# Shaping a minibinder for a GNAT family acetyltransferase

The target is a GNAT family N-acetyltransferase from Alphaproteobacteria.

Target sequence: MEKIVVEPLELLTERLRLRTPRIEDADAIESIVADPRVALTTASIPHPYPDDGAKGFILHVQNVASRDRRNLAIVLRDRNKLIGMVGYQTEDLEAELAYMVSPVHWRRGYASEACMAIIAHIFSATEAKAVTARAMTDNKASETVLRKAGLRWQSELPVELPVRSGTFLTSFWRLSREEFQSL

Starting binder: SELEEMFVRYVMRRFGATEEEARIAVKYVRKMLGEKYLELLLKLANAKDPEEQAKEFDEFIAKHIKDF

This is the structural model for those sequences.
């Protein structure tokens, strides 16, 4: 068995740097994921967030990174400030996209800018045939981000979210490689 | 436990982590998997060789842990 090291990834946009997170990011990530406005709109982030959870998350993400699974810090280039995370994981040639942005930075177009950059990366660096995403239907801001990033609404169905102790109507969104290439 | 110590060593060997780093990552994985954690440990312990061990780990993590 050999150690597998995946090269650090950095993507640049007009305003953002998307880069592999590092342990020094832990406090910034914690402040974002601990905010209930962020945690309670996701499928997987526990609330309250566990002690040392951000360090564990960063180390796990670094360990499992691959061509088909990336999680990147969203950094404002002009202030070198971490404002969120964006990532994907691929199963059956479909890359599921997820993101979060600090509420202080909402309504600036940062989320859609980050999503568009990682979608371009997914189609250039992987064999994924489509990018998918999901959002709770009462999270209209997230649905707007997905639409602006080029994904199209596919369906809605109830999804049980154990982290939230309930069932939530969830919209499913998709952008095929062919659709992306025709843009 | 003895299985958890095996998992810590696996993380150290596979990913080049220090013992401290491996224990932090293992704690995170345990929290995220909940009831499924023991199943992962048994799959890793019962793997025939390191290549199968890595395959079992990668498939299990991809199936059961979403990062957000």
């Amino acid at each position: 068995m050999e150690k597998i090291v995946v090269e650090p990834l950095e993507l640049l946009t007009e305003r953002l740097r998307l880069r592999t997170p590092r342990i020094e990011d832990a406090d910034a990530i914690e402040s974002i994921v601990a905010d209930p406005r962020v945690a309670l709109t996701t499928a997987s982030i526990p609330h309250p967030y566990p002690d040392d959870g951000a360090k564990g998350f960063i180390l796990h993400v670094q360990n499992v990174a691959s061509r088909d699974r990336r999680n990147l810090a969203i950094v404002l280039r002009d202030r070198n400030k971490l404002i969120g995370m964006v990532g994907y994981q691929t199963e059956d040639l479909e890359a599921e996209l997820a993101y979060m942005v600090s509420p202080v930075h909402w309504r600036r177009g940062y989320a859609s800018e980050a999503c568009m950059a990682i979608i371009a990366h997914i189609f250039s660096a992987t064999e994924a045939k489509a990018v998918t995403a999901r959002a709770m239907t009462d999270n209209k801001a997230s649905e707007t981000v997905l639409r602006k990033a080029g994904l199209r609404w596919q369906s809605e169905l109830p999804v049980e979210l154990p982290v939230r102790s309930g069932t939530f109507l969830t919209s499913f969104w998709r952008l095929s490689r062919e659709e992306f290439q025709s843009l | 436990s003895e299985l958890e110590e095996m998992f810590v060593r696996y993380v150290m060997r596979r990913f080049g982590a220090t013992e401290e780093e491996a224990r932090i990552a293992v704690k995170y994985v345990r929290k995220m998997l909940g009831e499924k954690y023991l199943e992962l440990l048994l799959k890793l312990a019962n793997a025939k060789d390191p290549e199968e061990q890595a395959k079992e780990f990668d498939e299990f993590i991809a199936k059961h842990i979403k990062d957000f």

Every structure and outcome here reflects a computer model's reading of the interface, with nothing measured at the bench.

## The binder's helices and tail

The first step mutates the binder's phenylalanine 15 to asparagine, tyrosine 28 to glutamine and aspartate 67 to histidine. The result is a large predicted loss, so the starting design remains the parent sequence, the best so far on which each step builds. In the parent, Phe15 rests on target Asn63, Tyr28 covers target Gly56, Phe57 and His60, and Asp67 forms a salt bridge with target Arg69 and a hydrogen bond with target Asn71. The mutant cannot be placed reliably, perhaps because it gives up both aromatic packing and a charge pair.

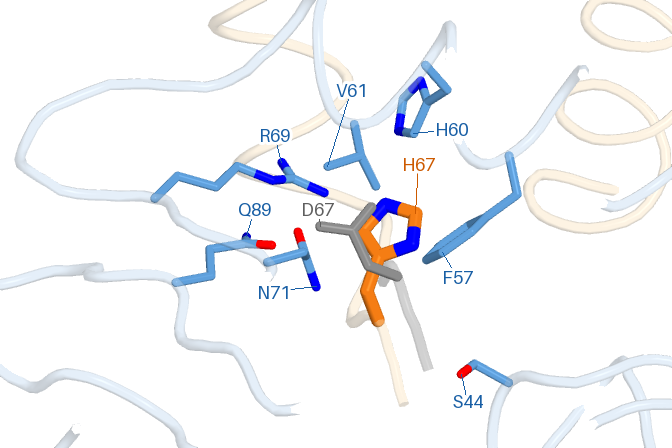
Aspartate 67 to histidine, with the old side chain in gray, the new one in orange, and target residues including Arg69 and Asn71 in blue. These views use one predicted model apiece and draw its polar contacts as dashes; only those that persist from model to model count as bonds in the text.

Next, binder arginine 14 goes to lysine, phenylalanine 15 to leucine and isoleucine 61 to tyrosine. This combination is expected to hurt and is dropped. The parent's Arg14 only grazes target Lys3 and Ile4, while Phe15 meets target Asn63 and Ile61 leans on target His60. A bulky tyrosine may fit poorly beside that histidine, but with no dependable model of the complex, this is a guess.

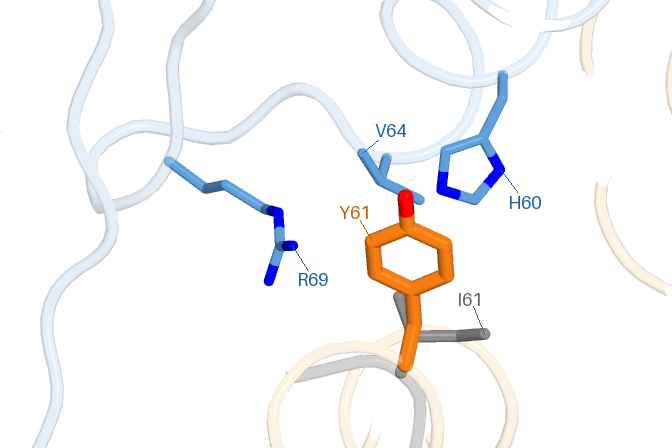
Isoleucine 61 to tyrosine, with target His60, Val64 and Arg69.

Mutating the binder's isoleucine 24, methionine 32 and isoleucine 61 all to valine brings a large predicted loss, and the parent stands. Ile24 normally lies against target Lys55 and Leu59, Met32 brushes target Ser44, and Ile61 meets target His60. The mutant finds no convincing position. Valine is hydrophobic but shorter, so these positions may collectively need more reach.

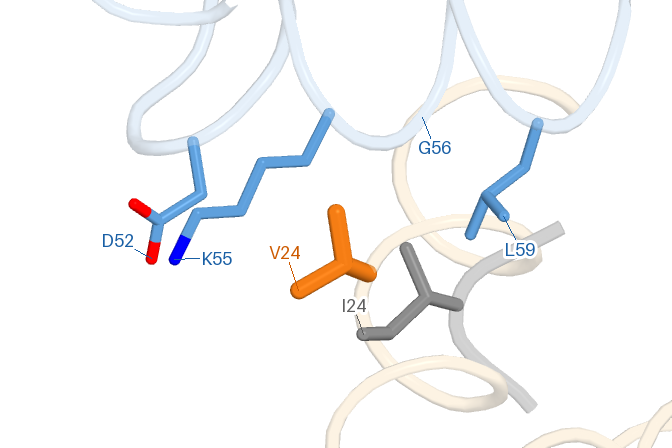
Isoleucine 24 to valine, with target Asp52, Lys55, Gly56 and Leu59.

The following step changes binder glutamate 21 to asparagine, glutamine 53 to arginine and lysine 66 to tyrosine. It is expected to hurt badly and is set aside. In the parent, Glu21 touches target Leu59, Gln53 has no consistent partner, and Lys66 pairs with target Glu96, though near the like charge of target Arg134. Losing the lysine could matter, but the mutant's placement is too uncertain to single out a cause.

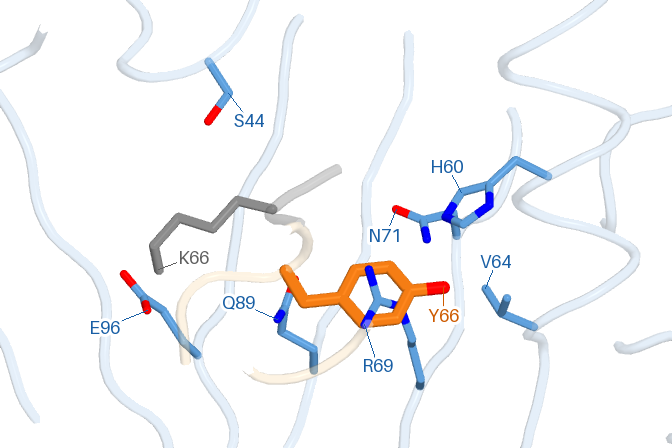
Lysine 66 to tyrosine, overlaid on the parent's pose, with target residues including Arg69, Gln89 and Glu96.

Binder valine 11 to asparagine, phenylalanine 15 to leucine and glutamate 21 to valine together leave the prediction about level, and are not kept. Leu15 and Val21 preserve the packing on target Asn63 and Leu59, respectively. Binder Asn11 and Arg14 gain hydrogen bonds to that asparagine, and binder Ala25 settles on the leucine. Meanwhile, binder Phe57, Ile61 and Lys66 lose their respective contacts with target Val64, His60 and Glu96. The changes appear to cancel out.

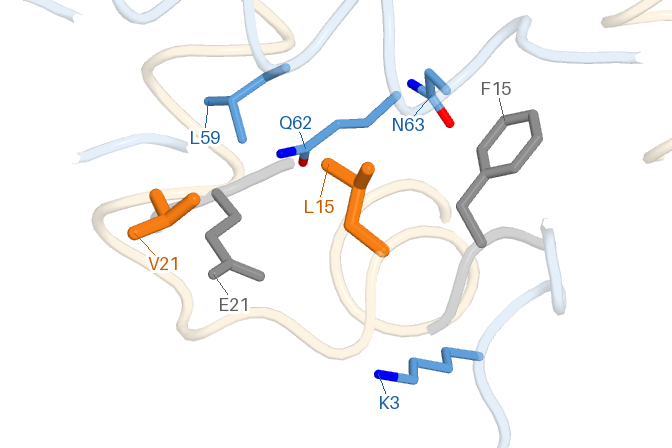
Phenylalanine 15 to leucine and glutamate 21 to valine, with target Lys3, Leu59, Gln62 and Asn63.

## The tail and the target's strands

On its own, binder phenylalanine 68 to lysine causes a large predicted loss and is rejected. The parent's terminal ring nestles among target Phe57, Asn71, Met85, Val86, Gly87, Ala98 and Met100, while its backbone hydrogen-bonds to target Ser44. With lysine, no reliable arrangement emerges. The likely reason is that this mostly hydrophobic pocket suits a flat, nonpolar ring and offers little to compensate for burying a charge.

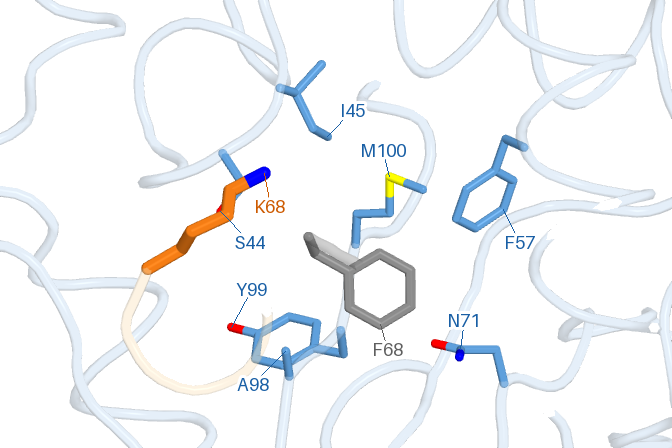
Phenylalanine 68 to lysine, overlaid on the parent's pose, with target residues including Phe57, Ala98 and Met100.

Now binder alanine 17 goes to serine, isoleucine 65 to leucine and aspartate 67 to glutamate. This is a large predicted gain, and all three enter the parent sequence. Ser17 only skims target Asn63, and Leu65 retains a backbone hydrogen bond to target Arg69. Glu67 keeps the salt bridge to that arginine but trades target Asn71 for packing against target Phe57 and His60. Its extra methylene plausibly lets it lie along the target's helix while still reaching the charge, though the other mutations may share the credit.

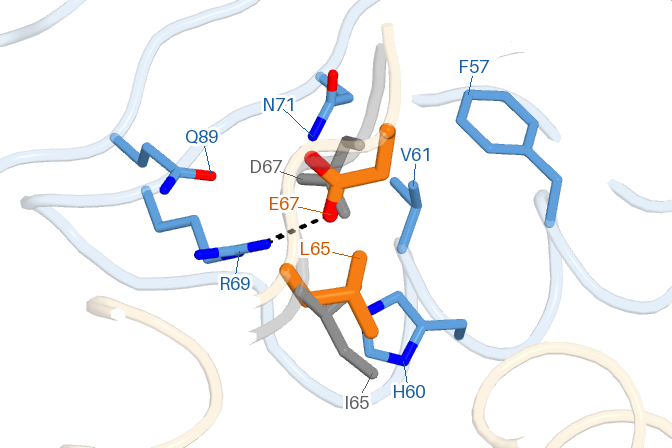
Aspartate 67 to glutamate and isoleucine 65 to leucine, with target residues including Phe57, His60 and Arg69.

Changing binder phenylalanine 15 to tyrosine, isoleucine 61 to methionine and glutamate 67 to glutamine is expected to hurt considerably, so the parent stays. Tyr15 still meets target Asn63, but Met61 makes only glancing contact with target His60 and Gln89. Neutral Gln67 gives up the salt bridge and helix packing, instead hydrogen-bonding to target Asn71 and, through its backbone, Gln89. The backbone bond to target Ser44 also passes from binder Lys66 to Phe68. The missing charge is a reasonable suspect, though it is not tested alone.

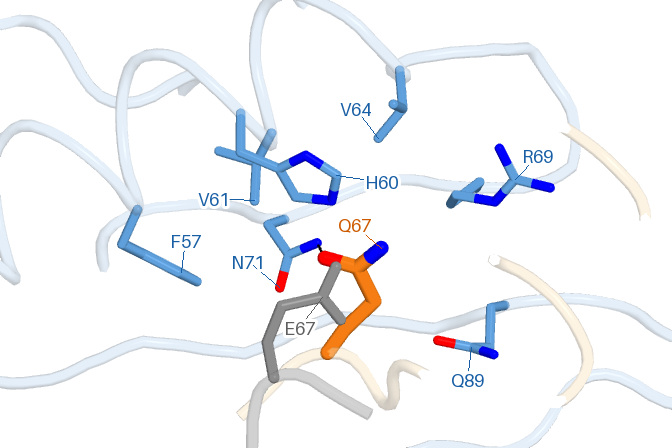
Glutamate 67 to glutamine, with target residues including Arg69, Asn71 and Gln89.

## The second helix and positions away from the interface

Binder alanine 25 to threonine is expected to help, and it joins the parent sequence. Both side chains sit at the edge of contact with target Leu59, His60 and Asn63, and alanine also grazes target Gly56. Elsewhere, binder Arg14 picks up target Met1, while binder Val29 loses its packing on target His60. These contacts do not clearly explain the gain.

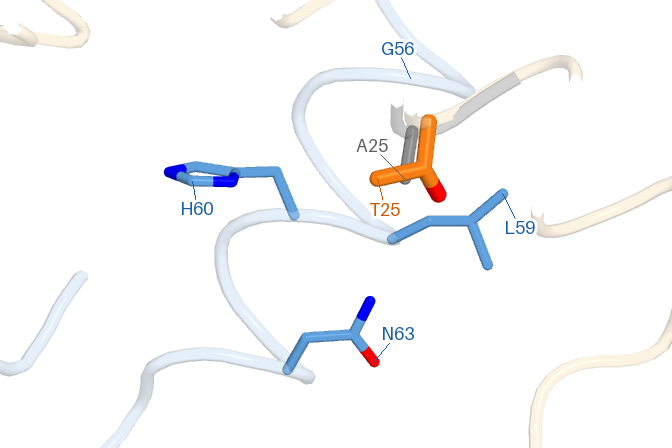
Alanine 25 to threonine, with target Gly56, Leu59, His60 and Asn63.

In the binder's fourth helix, glutamate 51 to lysine makes essentially no predicted difference and is not adopted here. Neither side chain engages the target consistently, which probably explains why even a charge reversal is tolerated.

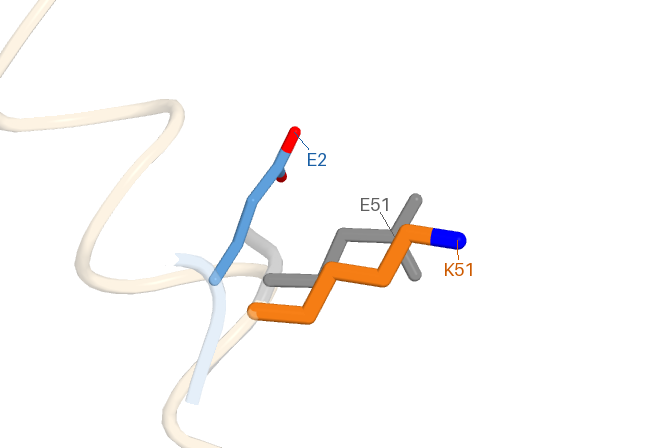
Glutamate 51 to lysine, with target Glu2.

Back in the binder's second helix, methionine 32 to proline gives a large predicted loss and is discarded. Met32 lies against target Pro46 in the current parent. Proline loses that contact, and neighboring binder Lys31 comes away from target Pro50. Because proline lacks the backbone hydrogen that helps hold a helix together, it may distort this stretch as well as shorten the side chain.

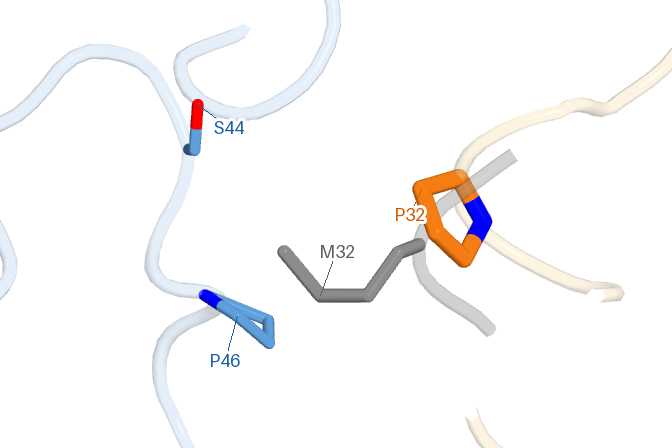
Methionine 32 to proline, with target Ser44 and Pro46.

The next step combines binder lysine 31 to alanine, proline 50 to phenylalanine and glutamate 51 to lysine. It yields a predicted gain, and all three are carried forward. Ala31 still touches the target's Pro50, though no longer its Pro46. Binder Tyr28 adds target Gly53, and binder Arg14 releases target Met1. Binder positions 50 and 51 have no lasting target contact before or after. Since Lys51 alone is neutral, the benefit may come from a closer fit around the small alanine or from removing a proline from the fourth helix.

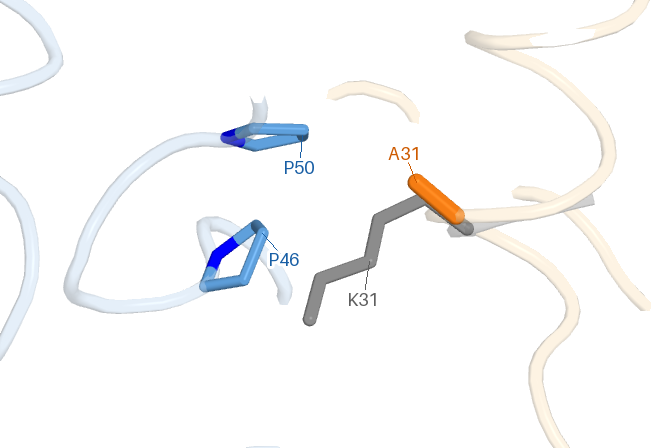
Lysine 31 to alanine, with target Pro46 and Pro50.

## Along the target's helix and around its Arg69

With binder arginine 13 to glutamine, isoleucine 24 to methionine and leucine 65 to threonine, the prediction is a large loss, and the parent is retained. Gln13 drops a faint contact with target Met1, and Met24 keeps target Lys55 and Leu59. Thr65 exchanges leucine's packing on target His60 for a polar arrangement, hydrogen-bonding to target Arg69 and Gln89. The second helix also seems to shift: binder Thr25, Val29 and Met32 gather on target His60, while binder Lys27 loses target Asp51 and its salt bridge to Asp52, and binder Tyr28 loses target Gly53. Either rearrangement could be responsible.

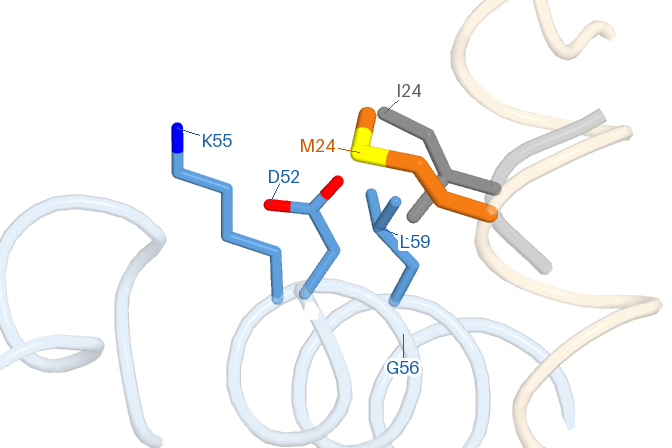
Isoleucine 24 to methionine, with target Asp52, Lys55, Gly56 and Leu59.

Binder alanine 62 to glutamine is expected neither to help nor to hurt, so alanine stays. Glutamine preserves the backbone hydrogen bond to target Gln89 and adds bonds to target Arg69 and the backbone of target Thr90. Such bonds may merely replace those the same groups would make with water.

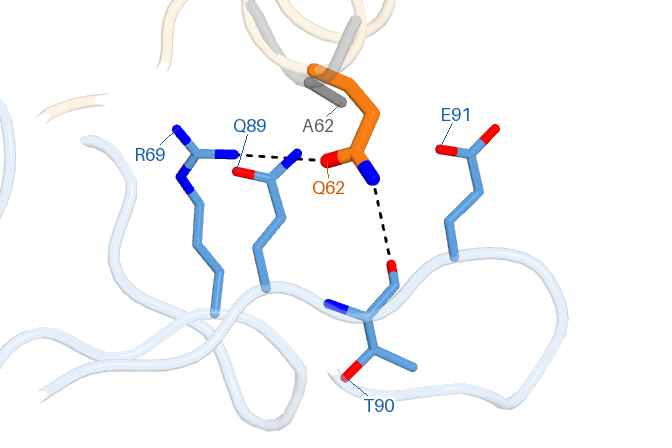
Alanine 62 to glutamine, with target Arg69, Gln89, Thr90 and Glu91.

Mutating binder arginine 13 to lysine, valine 29 to isoleucine and leucine 65 to phenylalanine leaves the prediction roughly unchanged, and the parent holds. Lys13 loses a passing contact with target Met1, and Ile29 reaches target His60 more fully than valine. Phe65 reproduces leucine's packing on that histidine and its backbone bond to target Arg69. However, binder Glu67 loses its hydrogen bond to target His60 and its contact with target Val61, possibly offsetting the extra packing.

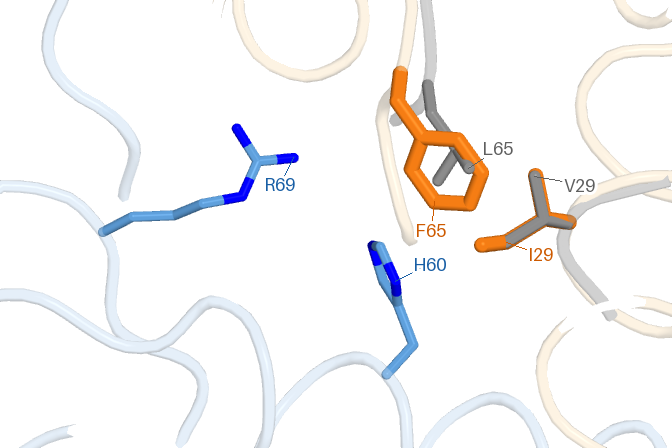
Leucine 65 to phenylalanine and valine 29 to isoleucine, with target His60 and Arg69.

## The whole interface

The best design overall carries Ser17, Thr25, Ala31, Phe50, Lys51, Leu65 and Glu67. It represents a large predicted gain over the start, and its interface is modelled with confidence.

Final binder: SELEEMFVRYVMRRFGSTEEEARITVKYVRAMLGEKYLELLLKLANAKDFKEQAKEFDEFIAKHLKEF

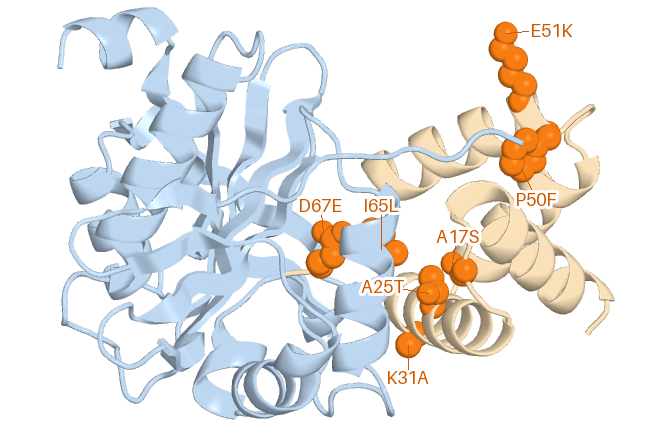
The final complex, with the target in pale blue, the binder in pale orange, and side chains that differ from the start as orange spheres.

The predictions favor a binder whose tail places an aromatic ring, Phe68, in the pocket around target Phe57, Met85, Ala98 and Met100. Beside it, they favor an acidic residue at binder position 67 to pair with target Arg69, and a sizable hydrophobic residue at 65 against target His60. Glutamate and leucine serve well, although neither is tested alone. Binder Lys66 adds a salt bridge to target Glu96.

Along the target's helix, the favored design sets Tyr28 over target Gly53 and Gly56, Ile24 against target Lys55 and Leu59, and Ile61 on target His60, with threonine preferred to alanine at binder position 25. At the adjoining target loop, binder Lys27 pairs with target Asp52, while binder Ala31 and Met32 cover target Pro50 and Pro46.

The clearest things to avoid are lysine in place of the pocket-filling ring and proline at binder position 32. Combinations that remove the charge at 67 or shrink the helix's packing residues also fare poorly, and extra hydrogen bonds alone do not guarantee a predicted gain.